# A nanobody against a Bacillaceae ester cyclase

The target is an ester cyclase from Bacillaceae.

Target sequence: MILLIGLERFSLMTFGALKIIGLEDKVAVRYTGHMTYKGGWEDIPSSDQRVKETGIMIIRFESGLIKEMWCEMSDLDVMNQLKK

Starting nanobody, numbered sequentially along the chain: QVQLVESGGGLVQAGDSLRLACAASGITGDIDQMGWFRQAPGKEREYIARILLDGTSTYYADSVKGRYTISRDNAKNTAYLQMNSLKPEDTANYYCAAAIFVAGGHSYRYTFYWGQGTQVTVSS

Predicted structure:
Amino acid sequence: MILLIGLERFSLMTFGALKIIGLEDKVAVRYTGHMTYKGGWEDIPSSDQRVKETGIMIIRFESGLIKEMWCEMSDLDVMNQLKK
Amino acid sequence: QVQLVESGGGLVQAGDSLRLACAASGITGDIDQMGWFRQAPGKEREYIARILLDGTSTYYADSVKGRYTISRDNAKNTAYLQMNSLKPEDTANYYCAAAIFVAGGHSYRYTFYWGQGTQVTVSS
Repeated sequence: MILLIGLERFSLMTFGALKIIGLEDKVAVRYTGHMTYKGGWEDIPSSDQRVKETGIMIIRFESGLIKEMWCEMSDLDVMNQLKK
Repeated sequence: QVQLVESGGGLVQAGDSLRLACAASGITGDIDQMGWFRQAPGKEREYIARILLDGTSTYYADSVKGRYTISRDNAKNTAYLQMNSLKPEDTANYYCAAAIFVAGGHSYRYTFYWGQGTQVTVSS
């Protein structure tokens, strides 16, 4: 069972290109997400910009419960998309 | 040491309300997210609600939307779950969870903590 963490600065997210690799107590998820910017990041105003994010999450479980999550996300690319 | 302690569970009748609390202690810094899960006997743990640090960005599962309200008091590091119009199907052990952002330079890292649960039983 996985705790779902919602995005506070983005909405209307859809996932593409989802890849999942499991090893021992960890799952790695490679994803592409498409979402709408709703403001609140680095003083960038919202005009409902559509952005593409890519990333990898590594999720560690203990006894079926999520315990840690490491995220690497394409933040610079998203920010460049917003600052056009 | 981070601990989450749930309270407010009990035995109630269908149609009643209950308010659960989840008090977090041993925290250094802000709790990014607080949420509630429930697990009925013989079933998988269900994610039912979550609230972000801003105190207003919320999520609810369809099974409880419109009946449950999550809130938090950041000064007390406490989340609340107001449960209205309770049904026998809401009978479960209710678990609090918290996600804490761990500073890690250029990577985002979260540590998750779980409470021990508080039982809610709704009889007809």

All structures and binding outcomes here are computed predictions, not measurements.

## CDR3 along the target's strand

The first trial changes the nanobody's CDR3 with Ser107Thr/Tyr108Met/Thr111Lys/Phe112Gly. Ser107 hydrogen-bonds to target Glu72, and Tyr108 to Cys71 and Asp75. Thr111 makes little contact, while Phe112 packs against target Leu3 and Ile66 through Met69. If these changes are introduced, binding is predicted to weaken sharply. No reliable pose emerges, plausibly because two large aromatic side chains are gone. The starting design remains the reference, the best so far.

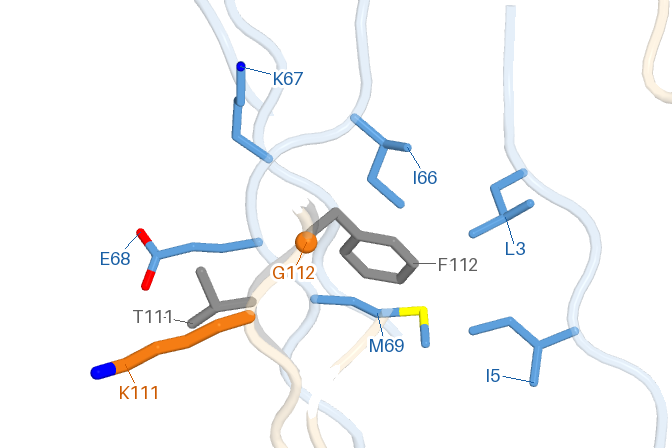
Phe112Gly/Thr111Lys overlaid on the earlier pose near target Leu3 and Ile66 through Met69, with old side chains gray, new ones orange and target residues blue. These views use one predicted model apiece and draw its polar contacts as dashes; the description keeps to bonds found in a majority of the models.

Tyr108Trp/Phe112Tyr alters the same rings, which rest on target Met73 and the Ile66 to Met69 stretch, respectively. The predicted change in binding is a decrease. The pose is uncertain, so I cannot say which change is responsible, only that staying aromatic is not enough.

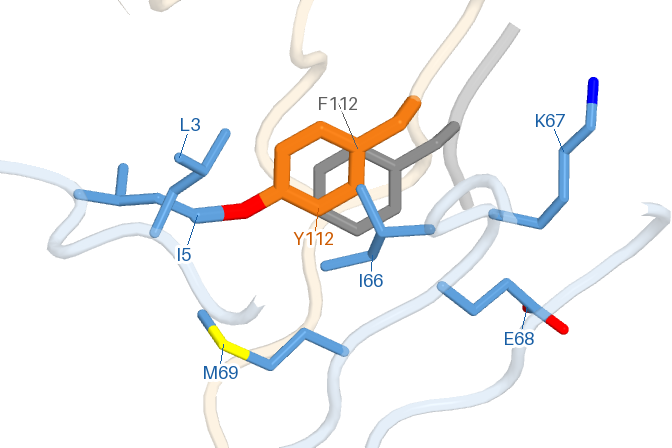
Phe112Tyr beside target Leu3, Ile5 and Ile66 through Met69.

Ser107Ile/Phe112Ala replaces the hydroxyl that meets target Glu72 and the ring beside Ile66. Modelling places it far below the reference. There is no dependable pose, but isoleucine has no hydrogen-bonding side chain, and alanine would leave much of the ring's space empty.

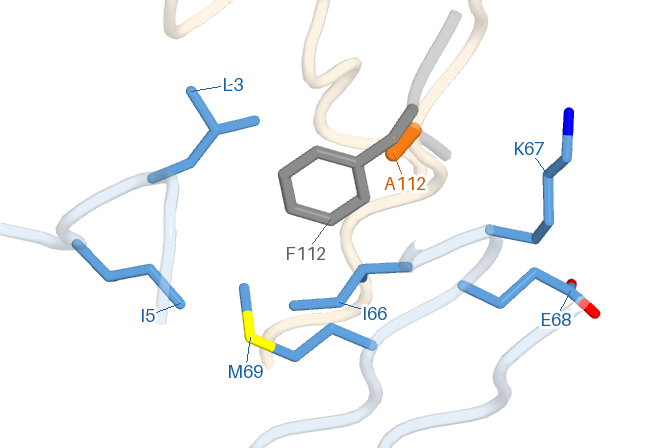
Phe112Ala beside target Leu3, Ile5 and Ile66 through Met69.

Arg50Glu/Ser57Met/Tyr108Trp/Phe112Glu combines two CDR2 positions, which only graze target Leu4 and Glu8, with the two rings on the strand. This variant is a much worse predicted binder than the reference. Again the pose is unresolved. A carboxylate among hydrophobic residues and near target Glu68 is one suspect.

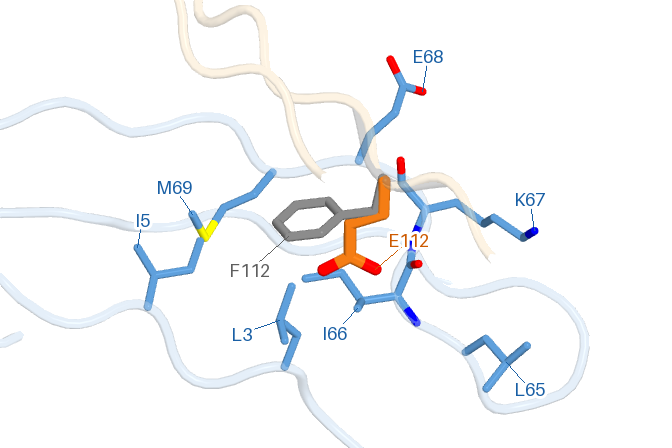
Phe112Glu overlaid on the earlier pose near target Leu3 and Leu65 through Met69.

## CDR1, CDR2 and CDR3 around the target's N-terminal loop

Leu52Phe/Asp54His changes CDR2, where Leu52 packs on target Glu8 and Asp54 brushes it. The computed affinity goes up, and this becomes the reference. Phe52 now packs on target Gly6, His54 remains marginal, and framework Phe37 loses target Met1. A flat ring may fit well against glycine, and removing a negative charge near Glu8 may also help.

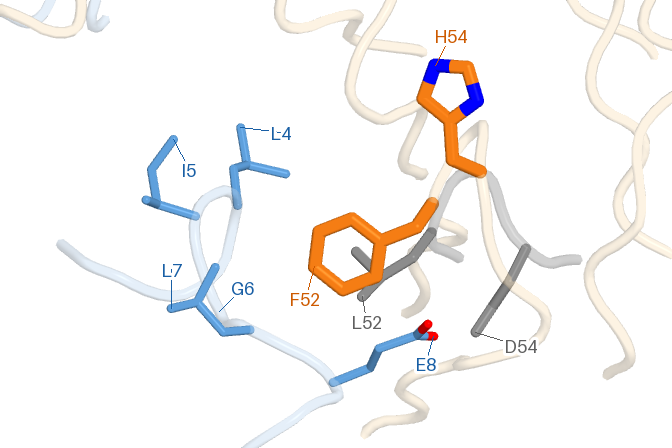
Leu52Phe/Asp54His beside target Leu4 through Glu8.

Next is Phe52Leu/Ser57Gly/Tyr108Leu/Tyr110Phe. Phe52 lies on target Gly6, Ser57 skims Glu8, Tyr108 bonds to Asp75, and Tyr110 packs on Ile5, Met69 and Cys71. Predicted binding worsens. Leu52 still reaches Gly6 and the CDR3 backbone pairing survives, but Leu108 loses Asp75 and Phe110 keeps only Met69. The thinner side-chain contact probably accounts for the drop.

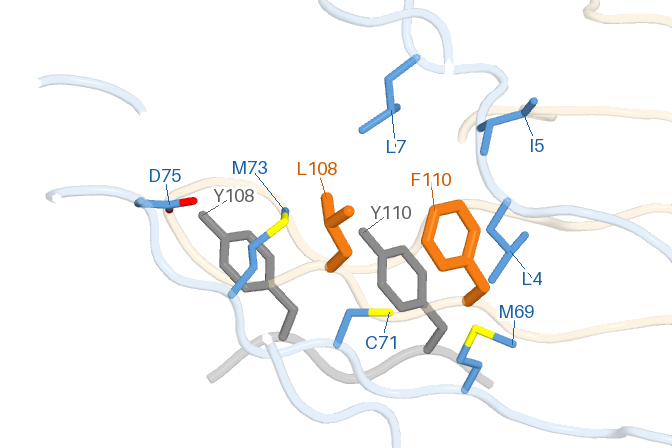
Tyr108Leu/Tyr110Phe beside target Ile5, Met69, Cys71, Met73 and Asp75.

Asp32Arg/Ser107Leu changes a CDR1 residue at the edge of target Leu4, along with the serine bonded to Glu72. With these introduced, binding is expected to stay about the same, and the reference stands. Arg32 forms a salt bridge with target Glu8, while Leu107 trades the hydrogen bond for packing on Glu72. The effects may cancel, or both may be small.

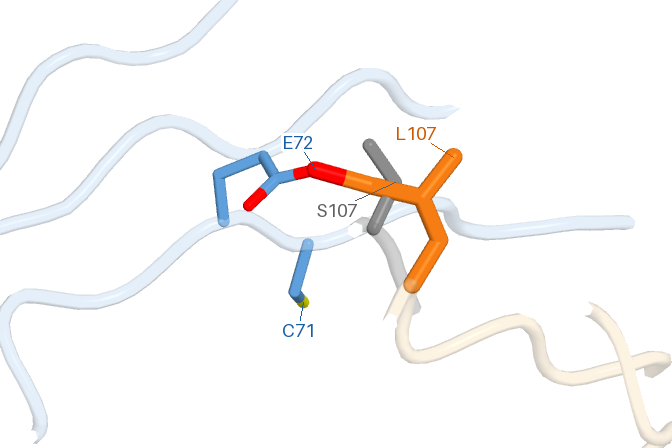
Ser107Leu beside target Cys71 and Glu72.

In Gln33Ser/Tyr110Phe, the glutamine lightly touches target Leu4 through Gly6, and the tyrosine covers Ile5, Met69 and Cys71. The prediction is essentially no change in binding, so neither is kept. Ser33 just reaches target Leu3, and Phe110 preserves the tyrosine's contacts, suggesting that the hydroxyl is dispensable.

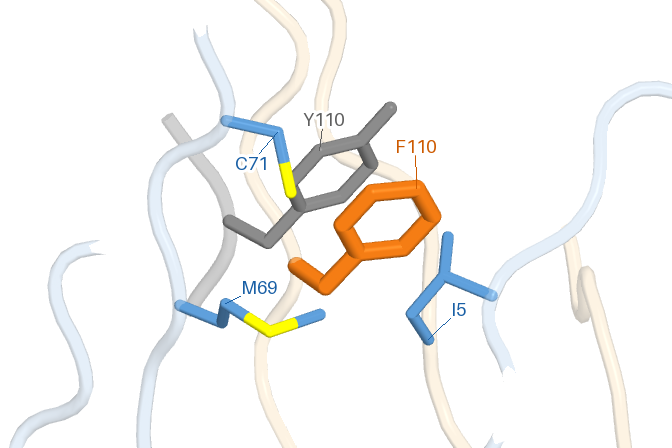
Tyr110Phe beside target Ile5, Met69 and Cys71.

Gly55Ser/Phe112Glu alters a glycine on the fringe of target Glu8 and the ring now packed between Leu4 and the strand. The model ranks it far below the reference. As with the earlier Glu112 variant, no credible pose forms. Burying a charge here is probably costly, though losing glycine's flexibility could contribute.

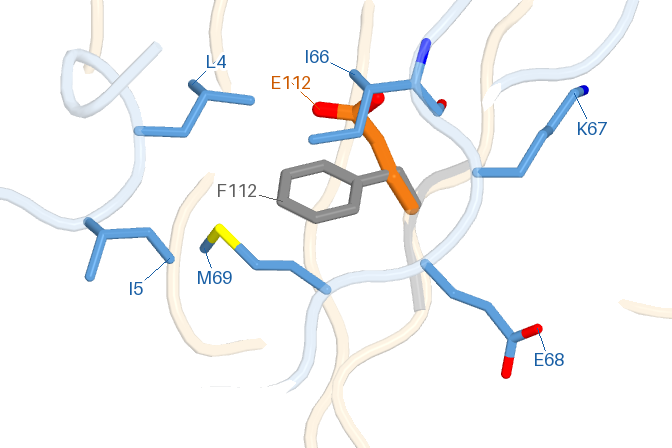
Phe112Glu overlaid on the earlier pose near target Leu4 and Ile66 through Met69.

Leu53Arg/Phe112Tyr pairs a CDR2 residue that has no steady contact with that same ring beside target Leu4. The variant is a better predicted binder and becomes the reference. Tyr112 keeps the packing and adds a hydrogen bond to the target's Leu4 backbone, Gln33 gains one to the Gly6 backbone, and Arg53 grazes Glu8. Tyrosine seems to tie the target's loop to its strand. That points to Trp108 as the problem in the second trial, although the background differs.

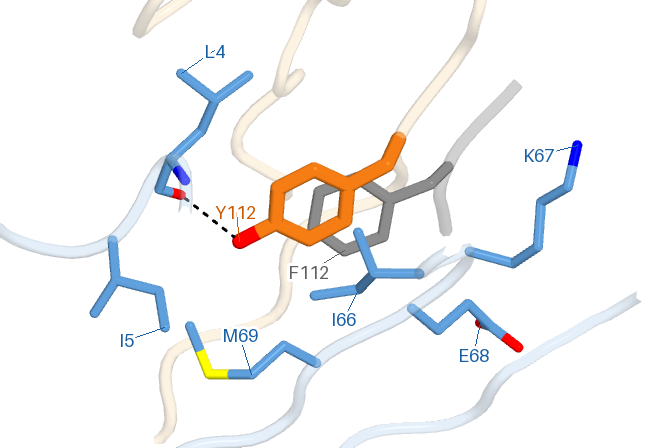
Phe112Tyr beside target Leu4, Ile5 and Ile66 through Met69.

Asp30Ile/Ser57Thr/Ala99Val/Tyr110Phe spans all three CDRs. Asp30 has no lasting contact, Ser57 brushes target Glu8 and Ser11, Ala99 brushes Leu4, and Tyr110 sits on Met69. Computed affinity rises, and all four are carried forward. Val99 packs on target Leu4 and Phe110 adds Leu7, while Ile30 and Thr57 make no steady contact. Better hydrophobic packing may outweigh the loss of Gly55's bond to target Glu8 and of Tyr112's contact with Met69.

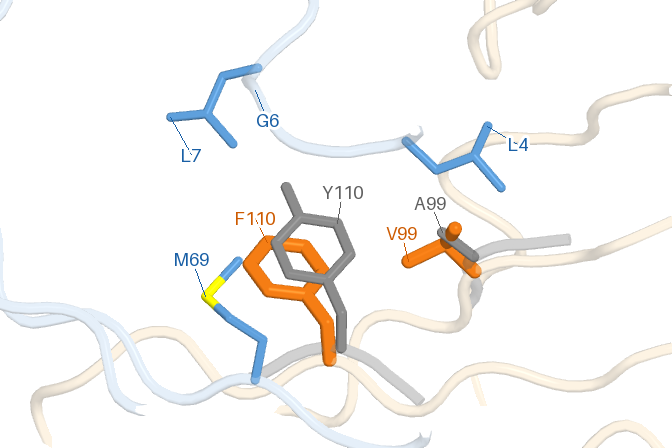
Tyr110Phe/Ala99Val beside target Leu4, Gly6, Leu7 and Met69.

## The edges at target Glu8 and Glu72

Thr58Lys/His106Ser changes a threonine with no regular partner and a histidine just touching target Glu72. Predicted binding holds, leaving the reference in place. Neither new side chain adds a contact. Around target Glu8, Thr57 gains a hydrogen bond and packing while His54 and Thr56 lose hydrogen bonds, apparently an even exchange.

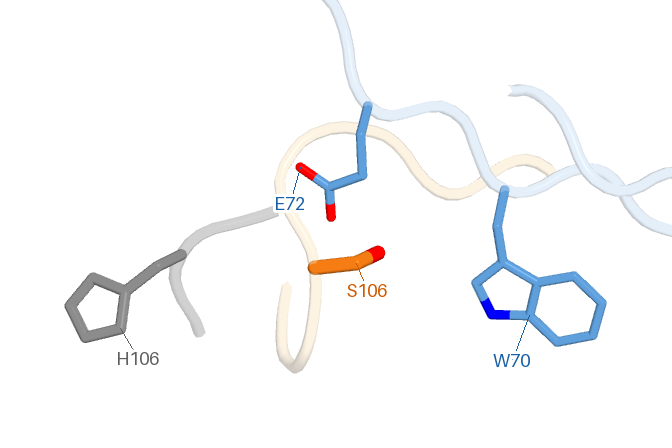
His106Ser beside target Trp70 and Glu72, with the old binder overlaid on the new pose.

His54Ser/Phe101Val/His106Ser involves a histidine that now packs on and bonds to target Glu8, a phenylalanine without steady contact, and the histidine near Glu72. If these are introduced, binding is predicted to improve, and this becomes the reference. Ser54 keeps the hydrogen bonding to Glu8, Thr57 takes over from Thr56 there, and Val101 brushes target Leu7. Ser106 pairs its backbone with target Met73 and packs on Asp75, and Phe110 also reaches Met73. The longer strand pairing is a likely reason, but Ser106 did not produce it in the previous trial, so context seems to matter.

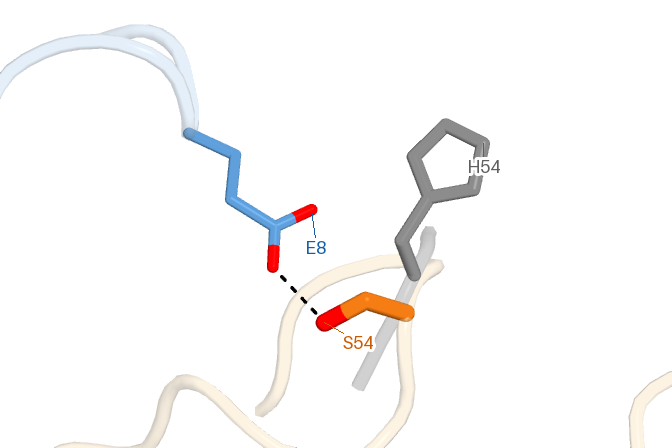
His54Ser beside target Glu8.

## The aromatic contacts and their neighbors

Phe52Tyr/Thr57Arg/Ser107Ala/Tyr112Leu comes next. Phe52 covers target Gly6 through Glu8, Thr57 bonds to Glu8, Ser107 to Glu72, and Tyr112 to the Leu3 and Leu4 backbone. The computed effect on binding is a decrease. Arg57 finds the backbone of target Glu8 and Phe10, and Ser106 takes over the Glu72 bond. However, Tyr52 leaves Gly6, and Leu112 loses Leu3, Leu4 and Glu68. I suspect the weakened hold on the loop dominates.

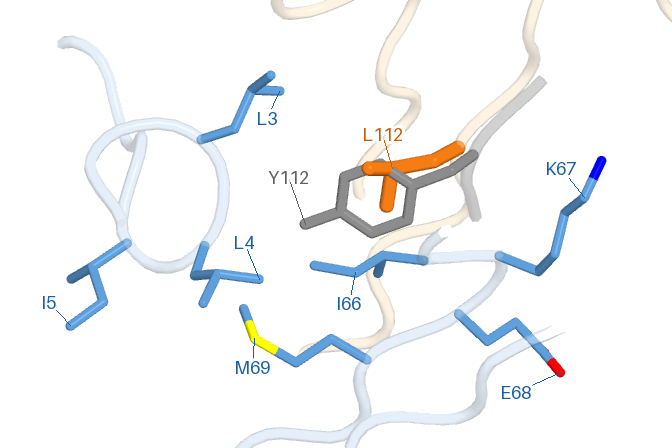
Tyr112Leu beside target Leu3 through Ile5 and Ile66 through Met69.

Tyr59Leu/Tyr108Val/Phe110Asn/Tyr112Arg replaces four rings. Tyr59 lies on target Met1, Tyr108 and Phe110 share Leu7 and Met73, and Tyr112 spans loop and strand. Modelling puts it far below the reference. No trustworthy pose remains, probably because so much hydrophobic surface is removed or made polar.

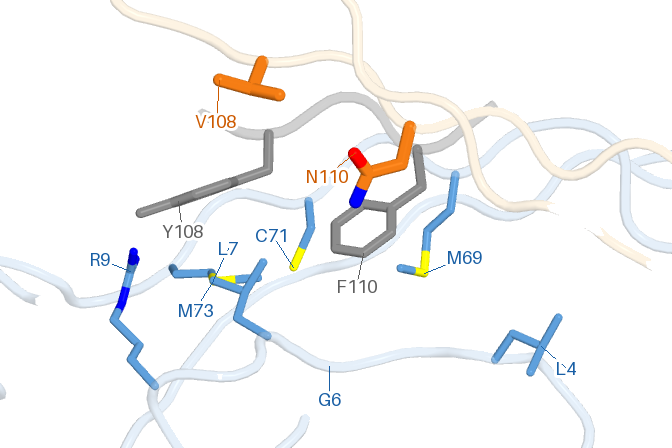
Tyr108Val/Phe110Asn overlaid on the earlier pose near target Leu7, Arg9, Met69, Cys71 and Met73.

Thr57Val/Ser107Tyr/Tyr108Phe changes residues that hydrogen-bond to the target: Thr57 to Glu8, Ser107 to Glu72, and Tyr108 to Arg9 and Asp75. The variant is predicted to be a far worse binder than the reference. Tyr107 packs on target Trp70 and Glu72, but Val57 disengages, and Phe108 loses Arg9 and Asp75 despite keeping Leu7 and Met73. Gln33, Phe52 and Ser54 also lose loop contacts. The hydroxyls at 57 and 108 appear valuable, though neither is tested alone.

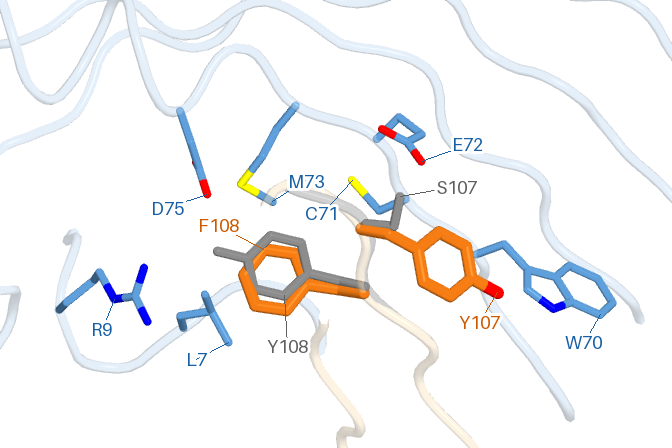
Tyr108Phe/Ser107Tyr beside target Leu7, Arg9, Trp70 through Met73, and Asp75.

In Gln33Leu/Arg53His/Tyr108Lys/Tyr112Ile, Gln33 and Tyr112 start out bonded to the target loop's backbone, Arg53 skims Glu8, and Tyr108 bonds to Arg9 and Asp75. Computed affinity falls steeply. Leu33 and Ile112 still pack but cannot supply those loop bonds. Lys108 keeps target Cys71 and Met73 without reaching Asp75, and CDR2 loosens from Glu8. New packing on target Met1 and Cys71 seems unable to replace the polar network.

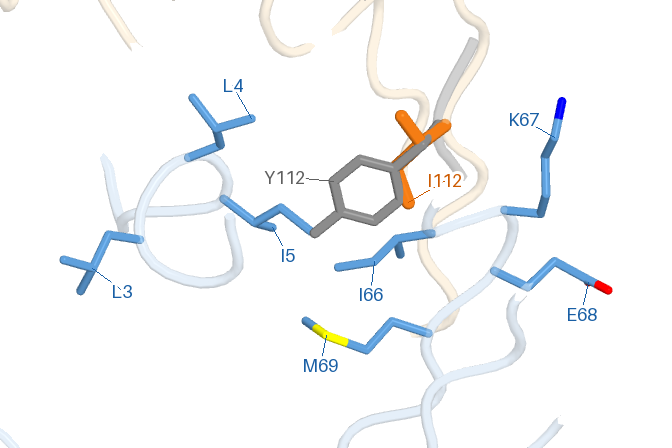
Tyr112Ile beside target Leu3 through Ile5 and Ile66 through Met69.

Phe52Leu/Arg53Glu/Ala97Leu/Ser106Tyr changes the ring over target Gly6 through Glu8, the arginine near Glu8, an alanine grazing Leu4, and the serine paired with Met73. Predicted binding worsens greatly. Leu97 packs on target Leu4 and Tyr106 adds Leu76, but Leu52 retains only Glu8, and Gln33 loses its Gly6 bond. Glu53 makes a backbone hydrogen bond to Glu8 yet brings a like charge close to it. Repulsion and lost loop coverage are the likely costs.

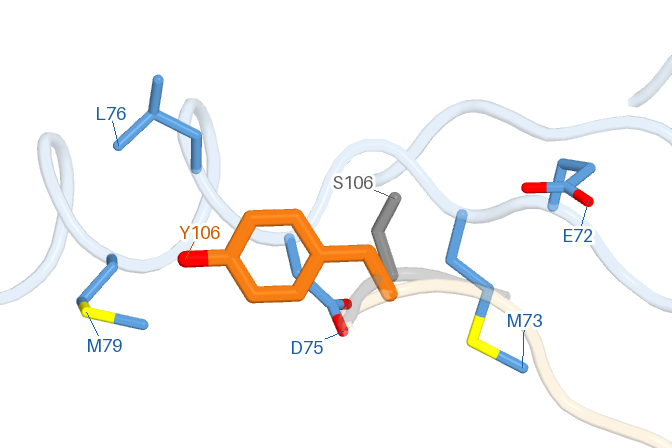
Ser106Tyr beside target Glu72, Met73, Asp75, Leu76 and Met79.

## What this target wants

The best design is the reference established by His54Ser/Phe101Val/His106Ser. It has a confidently modelled interface and is predicted to bind far better than the start.

Final sequence: QVQLVESGGGLVQAGDSLRLACAASGITGIIDQMGWFRQAPGKEREYIARIFRSGTTTYYADSVKGRYTISRDNAKNTAYLQMNSLKPEDTANYYCAAVIVVAGGSSYRFTYYWGQGTQVTVSS

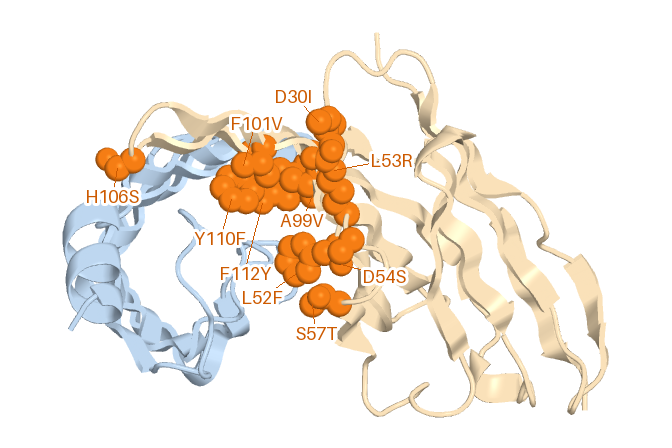
The final complex, with the target pale blue, the binder pale orange, and side chains that differ from the start as orange spheres.

The predictions favor a CDR3 that pairs its backbone with the target's strand, through nanobody residues 106, 108, 110 and 112 opposite target Met73, Cys71, Met69 and Lys67. Framework Trp114 continues the contact at target Leu65 and Ile66. Tyrosine suits 108 and 112, where the ring packs and the hydroxyl can reach target Arg9 and Asp75 or the loop backbone. Position 110 accepts phenylalanine or tyrosine, and 107 appears more forgiving.

On the target's loop, the predictions favor nanobody Phe52 over Gly6 and Leu7, Val99 against Leu4, and Gln33 bonding to the backbone. Target Glu8 is well served by small hydrogen-bonding side chains such as Ser54 and Thr57.

They argue against small, aliphatic or charged residues at 112, any of the replacements tried for Tyr108, and acidic side chains facing target Glu8. Because changes always came in groups, these preferences are inferred from recurring patterns and modelled contacts.